Tuning a minibinder against a SnoaL-like protein

The target was a SnoaL-like domain-containing protein from Ktedonobacter: MSVAENKKKVLALYKAFNERDLAEIEQVFAESFVDHSTPEQAVGPEGVRTYFAMLYDAIPDLRITIDDLVAEGDRVVIRTSWRGTYAESKEAVYRSMIQIFHVGQGKIQGEWNEGGDLLPKD

The starting design was a 63-residue minibinder: RRRRYNRIRLRPRRIDGIPYLFVYLEDEDGNVTKINRIDPDGEITVFEVSRDDDGNIRIRRLR

Computed backbone of the complex, before any changes:
Amino acid sequence: MSVAENKKKVLALYKAFNERDLAEIEQVFAESFVDHSTPEQAVGPEGVRTYFAMLYDAIPDLRITIDDLVAEGDRVVIRTSWRGTYAESKEAVYRSMIQIFHVGQGKIQGEWNEGGDLLPKD
Amino acid sequence: RRRRYNRIRLRPRRIDGIPYLFVYLEDEDGNVTKINRIDPDGEITVFEVSRDDDGNIRIRRLR
Repeated sequence: MSVAENKKKVLALYKAFNERDLAEIEQVFAESFVDHSTPEQAVGPEGVRTYFAMLYDAIPDLRITIDDLVAEGDRVVIRTSWRGTYAESKEAVYRSMIQIFHVGQGKIQGEWNEGGDLLPKD
Repeated sequence: RRRRYNRIRLRPRRIDGIPYLFVYLEDEDGNVTKINRIDPDGEITVFEVSRDDDGNIRIRRLR
């Protein structure tokens, strides 16, 4: 797949995330998908769906915006901003994340990520 | 408008094979005062964290 197609796949993921389109989210990930930074997550789309569902329960209005995107070969690196309201405390929260996606065979095969804790917004 | 927490930490954890999302809520002094456990079916268990007079951490399930 081309670098442009890899970028489009990652952009489609965040669009689906913000739209709560879990079916589309599951179609983007390979069955063998591994989040290497979250060993507790089950392999493949089921692990992704489970984690995202828990995020939506915690922060029902969570939105992710893309701040930077760089791609080379089968890697897409993205910097994102996460904003929402933590439902239990009613605190407005923010964090920044960097993610590296491995994209192959038209699907997301793997991920590494780093990011801060959620910080309250004024 | 005062914030109630200074930091909210998200920590995926697996306990006996079950994936949970643990959420630690820290006050302005950096002390965890509440822990929420979000299970994969959407149930949320809330724990209050406090210190007794001897400084020991106490954790109590609220709901």

The site on the target combined a helical surface, including Tyr51, Met54, Leu55 and Ala58, with strand residues such as Tyr86 and Leu118 and the acidic loop residues Glu40, Glu88 and Asp117. All structures were modeled, and the effects on binding are estimates that no experiment has tested. Every change was made in the binder, and each variant was compared with the reference, the best design up to that point.

We begin with N36H and I38F, in the binder's third strand. Asn36 had hydrogen-bonded to target Tyr86 and touched Glu88, while Ile38 lay against target Met54 and Ala58. Predicted affinity was higher, and this variant became the reference. His36 kept those contacts and added packing against Tyr86, and Phe38 met target Asp57, Ala58 and Tyr86. The two rings probably covered the tyrosine better, outweighing a lost salt bridge from binder Lys34 to target Glu88.

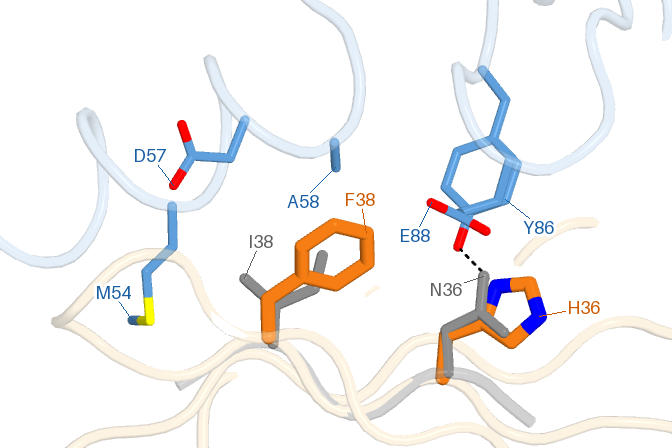
I38F and N36H near target Ala58, Tyr86 and Glu88, with old side chains gray, new ones orange and target residues blue. The close-ups each come from a single predicted structure, whose polar contacts are dashed; only those that persist from model to model count as bonds in the text.

Next came R11W, F38Y and D39G. Arg11 had formed a salt bridge with target Asp117, Phe38 sat against Tyr86 and its neighbors, and Asp39 grazed Met54. Predicted affinity hardly moved, so the reference stayed. Tyr38 added a hydrogen bond to target Tyr86, while Trp11 found no lasting partner. Either both differences mattered little or they canceled.

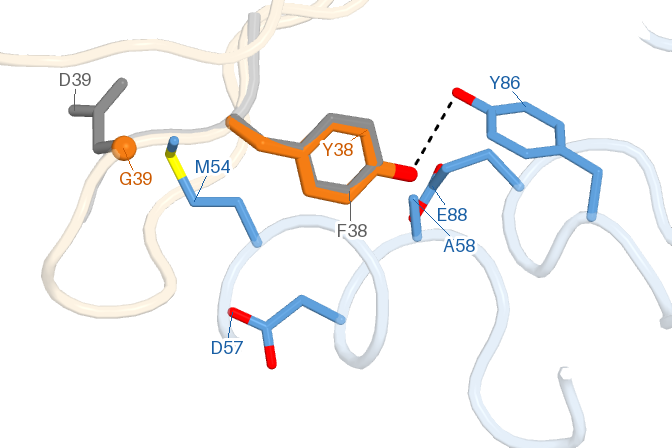
F38Y and D39G near target Met54, Ala58 and Tyr86.

R7V and L21N altered the first and second strands. Arg7 had paired with target Asp117 and touched Leu119, and Leu21 rested on target Tyr51, Met54 and Leu55. This variant had far lower predicted affinity and no reliable bound structure. Losing a charge pair and putting an amide on a hydrophobic patch were both plausible causes.

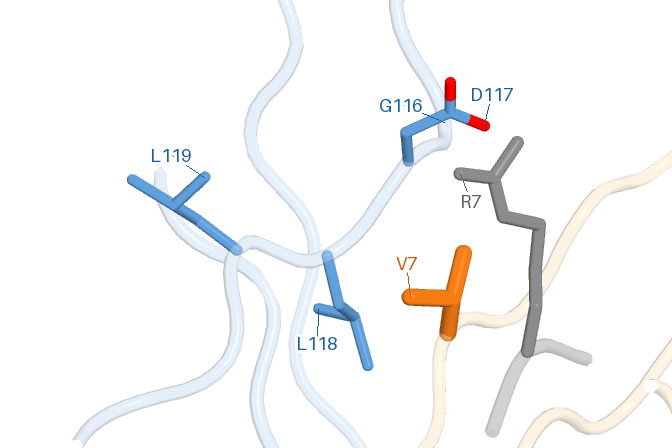
R7V beside target Asp117, Leu118 and Leu119.

Another variant combined R4K, R14F and F38Y. Arg4 and Arg14 had made backbone hydrogen bonds with target Glu91 and Glu40, respectively, and Phe38 lay against Tyr86. Predicted affinity was about the same, and nothing was kept. Lys4 only brushed Glu91, Phe14 leaned on Glu40, and Tyr38 again hydrogen-bonded to Tyr86, again without a net benefit.

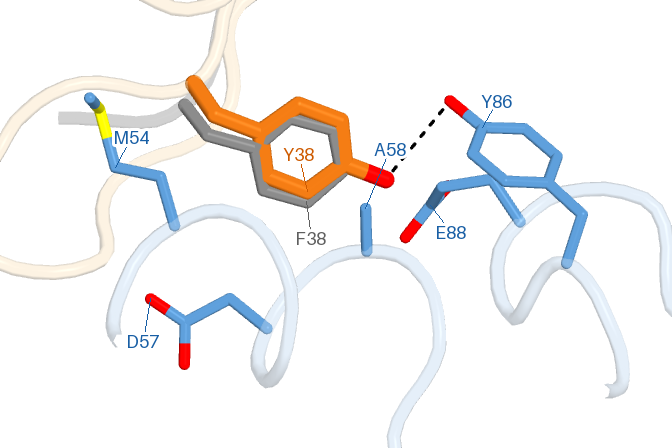
F38Y near target Asp57, Ala58 and Tyr86.

With N6S and G55D, the old Asn6 had skimmed target Leu119 and Pro120, and Gly55 had no regular partner. The reference stood, with predicted affinity essentially unchanged. The new residues were just as peripheral. Some contacts from the binder's N-terminal loop disappeared, suggesting that they contributed little.

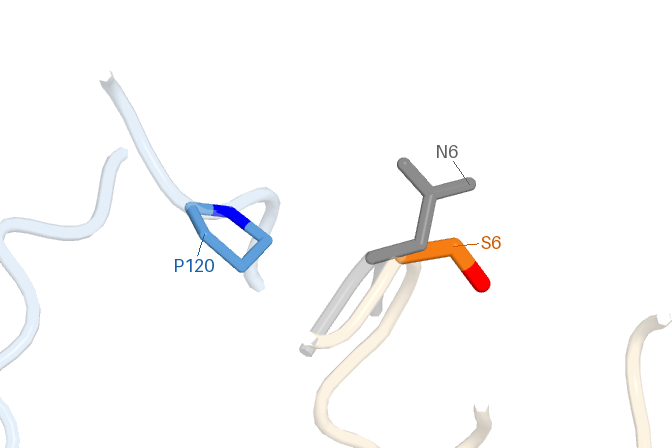
N6S beside target Pro120.

R13I, L21I and D39N were tried together. Arg13 and Asp39 had only grazed target Glu40 and Met54, whereas Leu21 sat squarely on the helical patch. Predicted affinity was much lower, and the binder could not be placed with confidence. Isoleucine is as hydrophobic as leucine but branches closer to the backbone, so a poor fit at position 21 was one possible reason.

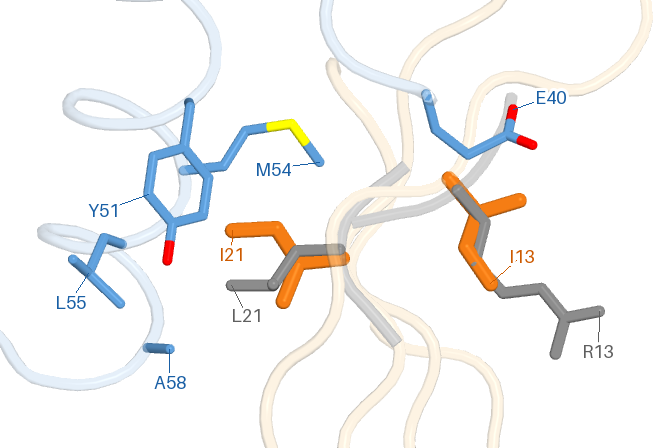
L21I and R13I with target Glu40, Tyr51, Met54 and Leu55.

L21N was then paired with I44N, replacing the leucine on the helical patch and a fourth-strand isoleucine that touched target Glu88. The result was far lower predicted affinity, with no dependable complex. Both changes traded hydrophobic surface for polar groups, and the recurrence of position 21 strengthened the suspicion that its leucine mattered.

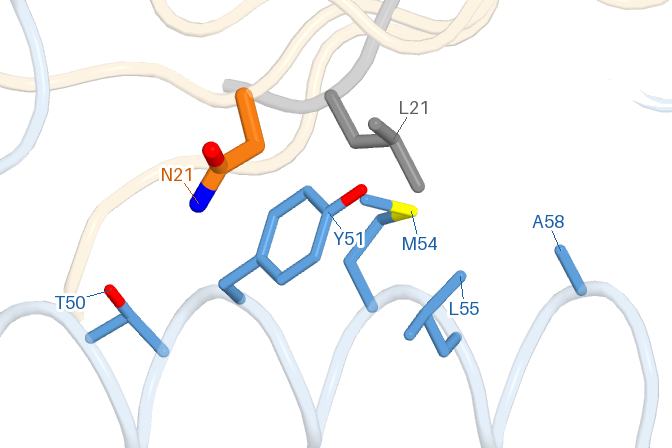
L21N facing target Tyr51, Met54 and Leu55.

In the variant with R7W, L10I and D39K, the residues replaced had contacted target Asp117 and Leu119, Leu118 and, faintly, Met54, respectively. Predicted affinity was lower. Trp7 still lay against Asp117 and Leu119 but could not form a salt bridge, while Ile10 and Lys39 kept their predecessors' contacts. The missing charge pair was a likely cause, although binder Leu25 also lost touch with target Tyr86.

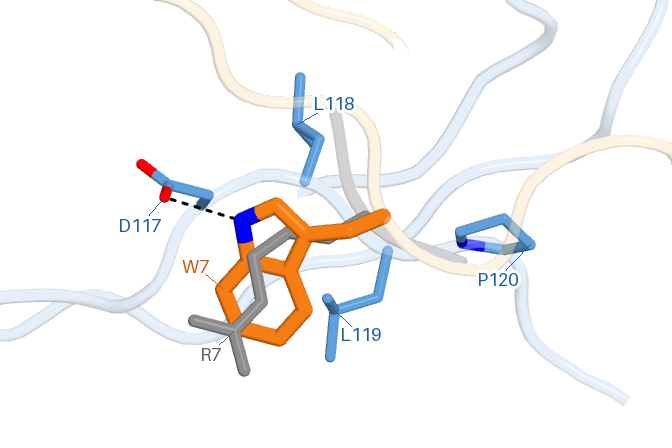
R7W beside target Asp117 and Leu119.

R7I, R11L and R13P all fell in the first strand. Arg7 and Arg11 had both paired with target Asp117, and Arg13 brushed Glu40. Here predicted affinity was far lower, and no convincing binding mode emerged. Asp117 lost both charged partners, and proline, lacking a backbone NH, may also have disrupted the strand.

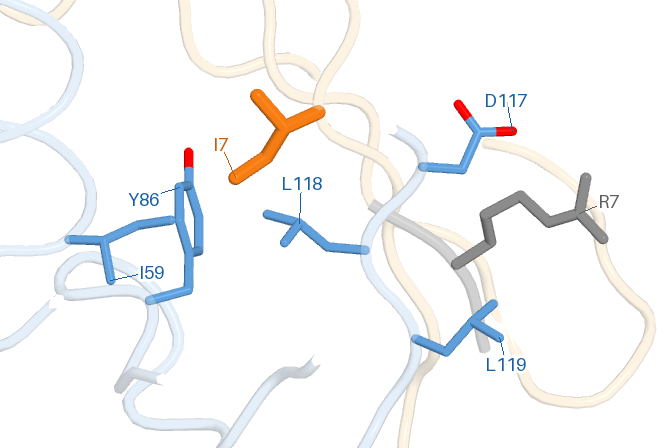
R7I, overlaid on the reference pose, near target Asp117 and Leu118.

The next changes were P12R, R14E, L25M and D39I. Pro12 had nestled against target Thr38 and Tyr51, Arg14 bonded to the Glu40 backbone, Leu25 touched Tyr86, and Asp39 skimmed Met54. The model gave much lower predicted affinity and an uncertain placement. Arg12 may have crowded its site, or Glu14 may have been repelled by target Glu40.

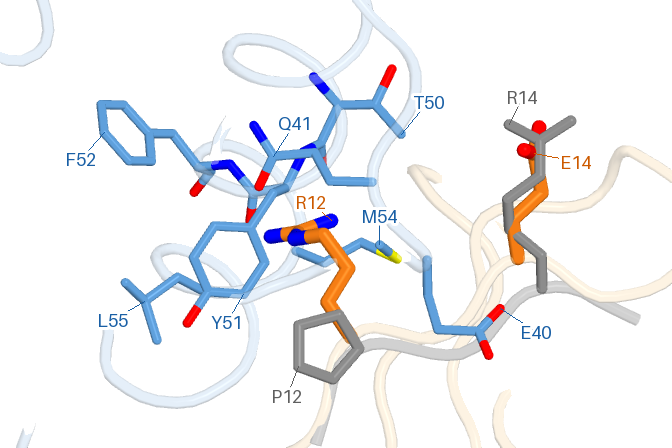
P12R and R14E, overlaid on the reference pose, near target Glu40, Gln41 and Tyr51.

L10F, L21V, L25M and G42F followed. The three leucines had rested on target Leu118, the helical patch and Tyr86, respectively, while Gly42 lay at the edge of Asp57. Predicted affinity came out far lower, without a trustworthy complex. Valine may have been too short for the patch, though the added phenylalanines could also have clashed.

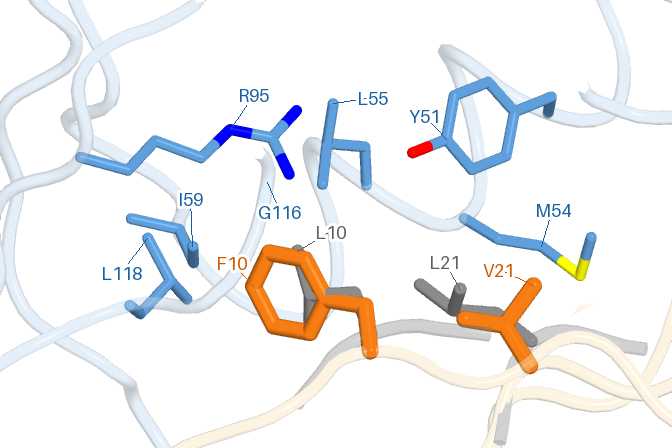
L10F and L21V, overlaid on the reference pose, near target Met54, Leu55 and Leu118.

Then came Y5F, R7K and P12M. Tyr5 had contacted target Ser89 and Glu91, Arg7 paired with Asp117, and Pro12 met Thr38 and Tyr51. There was no clear difference in predicted affinity, and the reference was retained. Phe5 made only light contact, while Met12 also reached target Glu40 and Gln41. Lys7 preserved the salt bridge, suggesting that charge was what counted at that position.

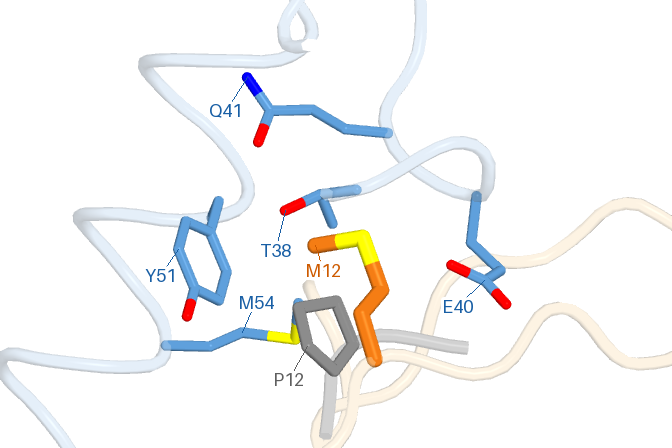
P12M among target Thr38, Glu40, Gln41 and Tyr51.

R14V, V23F, P40T and I44V were spread across the binder. Arg14 had bonded to the backbone of target Glu40, Val23 touched Tyr86, Pro40 grazed Thr50 and Met54, and Ile44 met Glu88. This combination had higher predicted affinity and became the reference. Phe23 now spanned target Ala58, Tyr86 and Leu118, while Val14, Thr40 and Val44 stayed by their old neighbors. Fuller hydrophobic packing by the ring was a likely contributor, though it was not tested alone, and binder Leu10 lost its contact with Leu118.

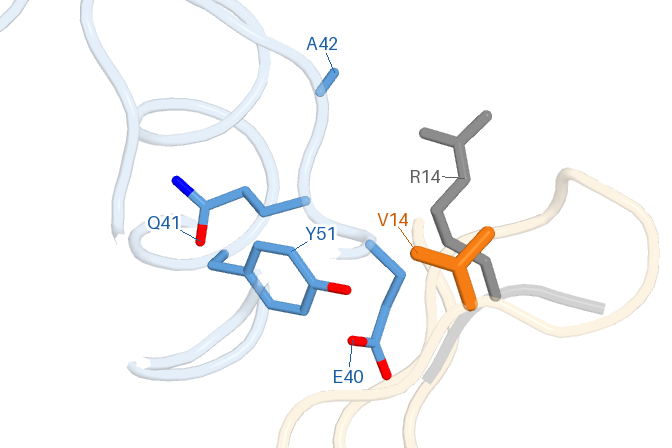
R14V beside target Glu40 and Gln41.

From there, F23V, H36I and V44I were made. Phe23 and His36 had both pressed on target Tyr86, the histidine also hydrogen-bonding to it, and Val44 touched Glu88. Predicted affinity was far lower, and the bound arrangement became unreliable. Val23 and Ile44 had been tolerated earlier, which pointed toward Ile36, unable to make that hydrogen bond, perhaps compounded by the loss of Phe23.

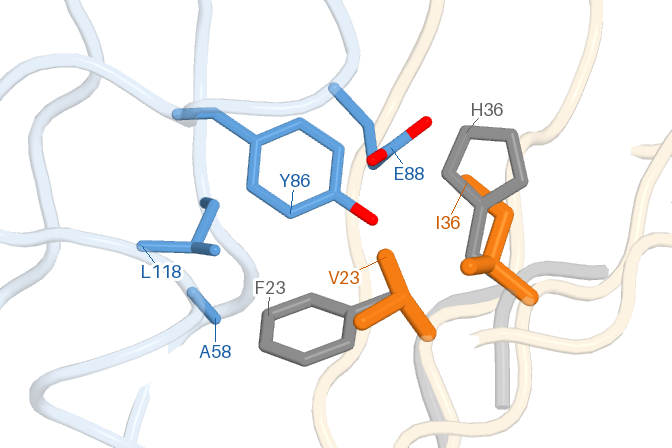
F23V and H36I, overlaid on the reference pose, near target Tyr86, Glu88 and Leu118.

N6S was tried again, now with K34E and R58T. Asn6 had skimmed target Leu119 and Pro120, and neither Lys34 nor Arg58 had a stable partner on the target. Predicted affinity was higher, making this the new reference. Ser6 remained peripheral and Glu34 and Thr58 made no lasting contact, so the contacts did not explain the gain.

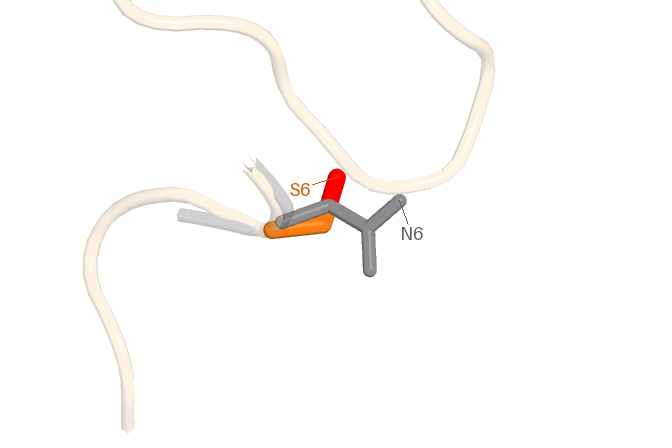
N6S, with no target residue close enough to be drawn.

I15V, V32T and T33V replaced residues that had no consistent contact with the target. Predicted affinity was nevertheless much lower, and no credible complex was found. The contacts offered no explanation, though an effect on the binder's own fold was possible.

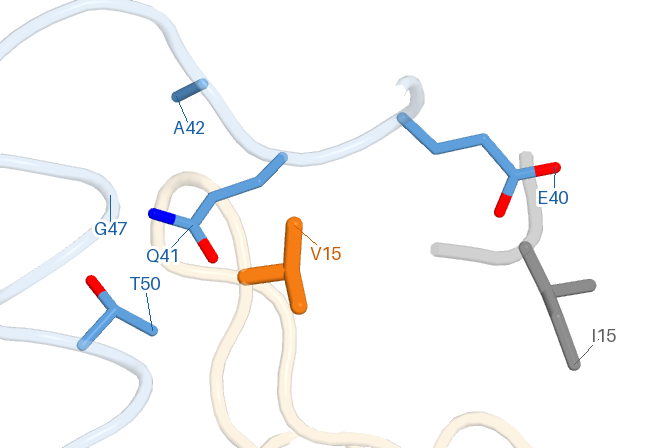
I15V, overlaid on the reference pose, near target Glu40, Gln41 and Thr50.

The best design overall carried N6S, R14V, V23F, K34E, N36H, I38F, P40T, I44V and R58T. Its predicted affinity was far higher than the starting design's, and its interface was modeled with confidence: RRRRYSRIRLRPRVIDGIPYLFFYLEDEDGNVTEIHRFDTDGEVTVFEVSRDDDGNITIRRLR

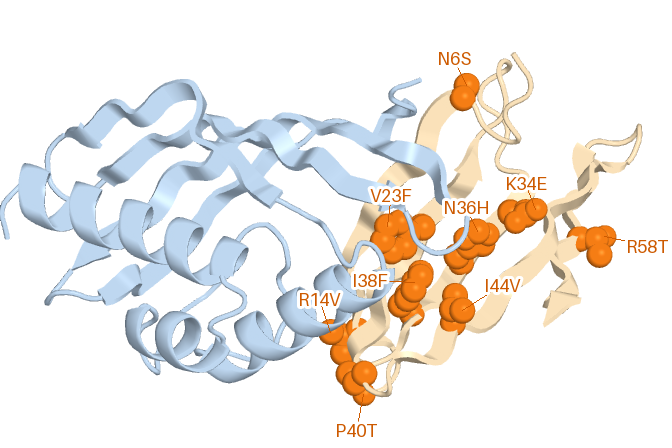
The final complex, with the target pale blue, the binder pale orange and side chains differing from the start as orange spheres.

What, then, did this target want? The predictions favored rings around target Tyr86: phenylalanine at binder position 23, a hydrogen-bonding histidine at 36, and phenylalanine or tyrosine at 38. They favored leucine at 21 against target Tyr51, Met54 and Leu55, and arginine or lysine at 7 opposite target Asp117. Binder Ile8, never varied, paired its backbone with target Leu118, while binder Val44 and Arg63 met target Glu88. Positions 12 and 14 were more permissive, accepting proline or methionine at the former and arginine, phenylalanine or valine at the latter.

The predictions disfavored variants with an uncharged residue at 7, a polar or beta-branched residue at 21, or isoleucine at 36, and even mild changes away from the interface could be costly. Because changes always came in groups, each of these preferences remained an inference.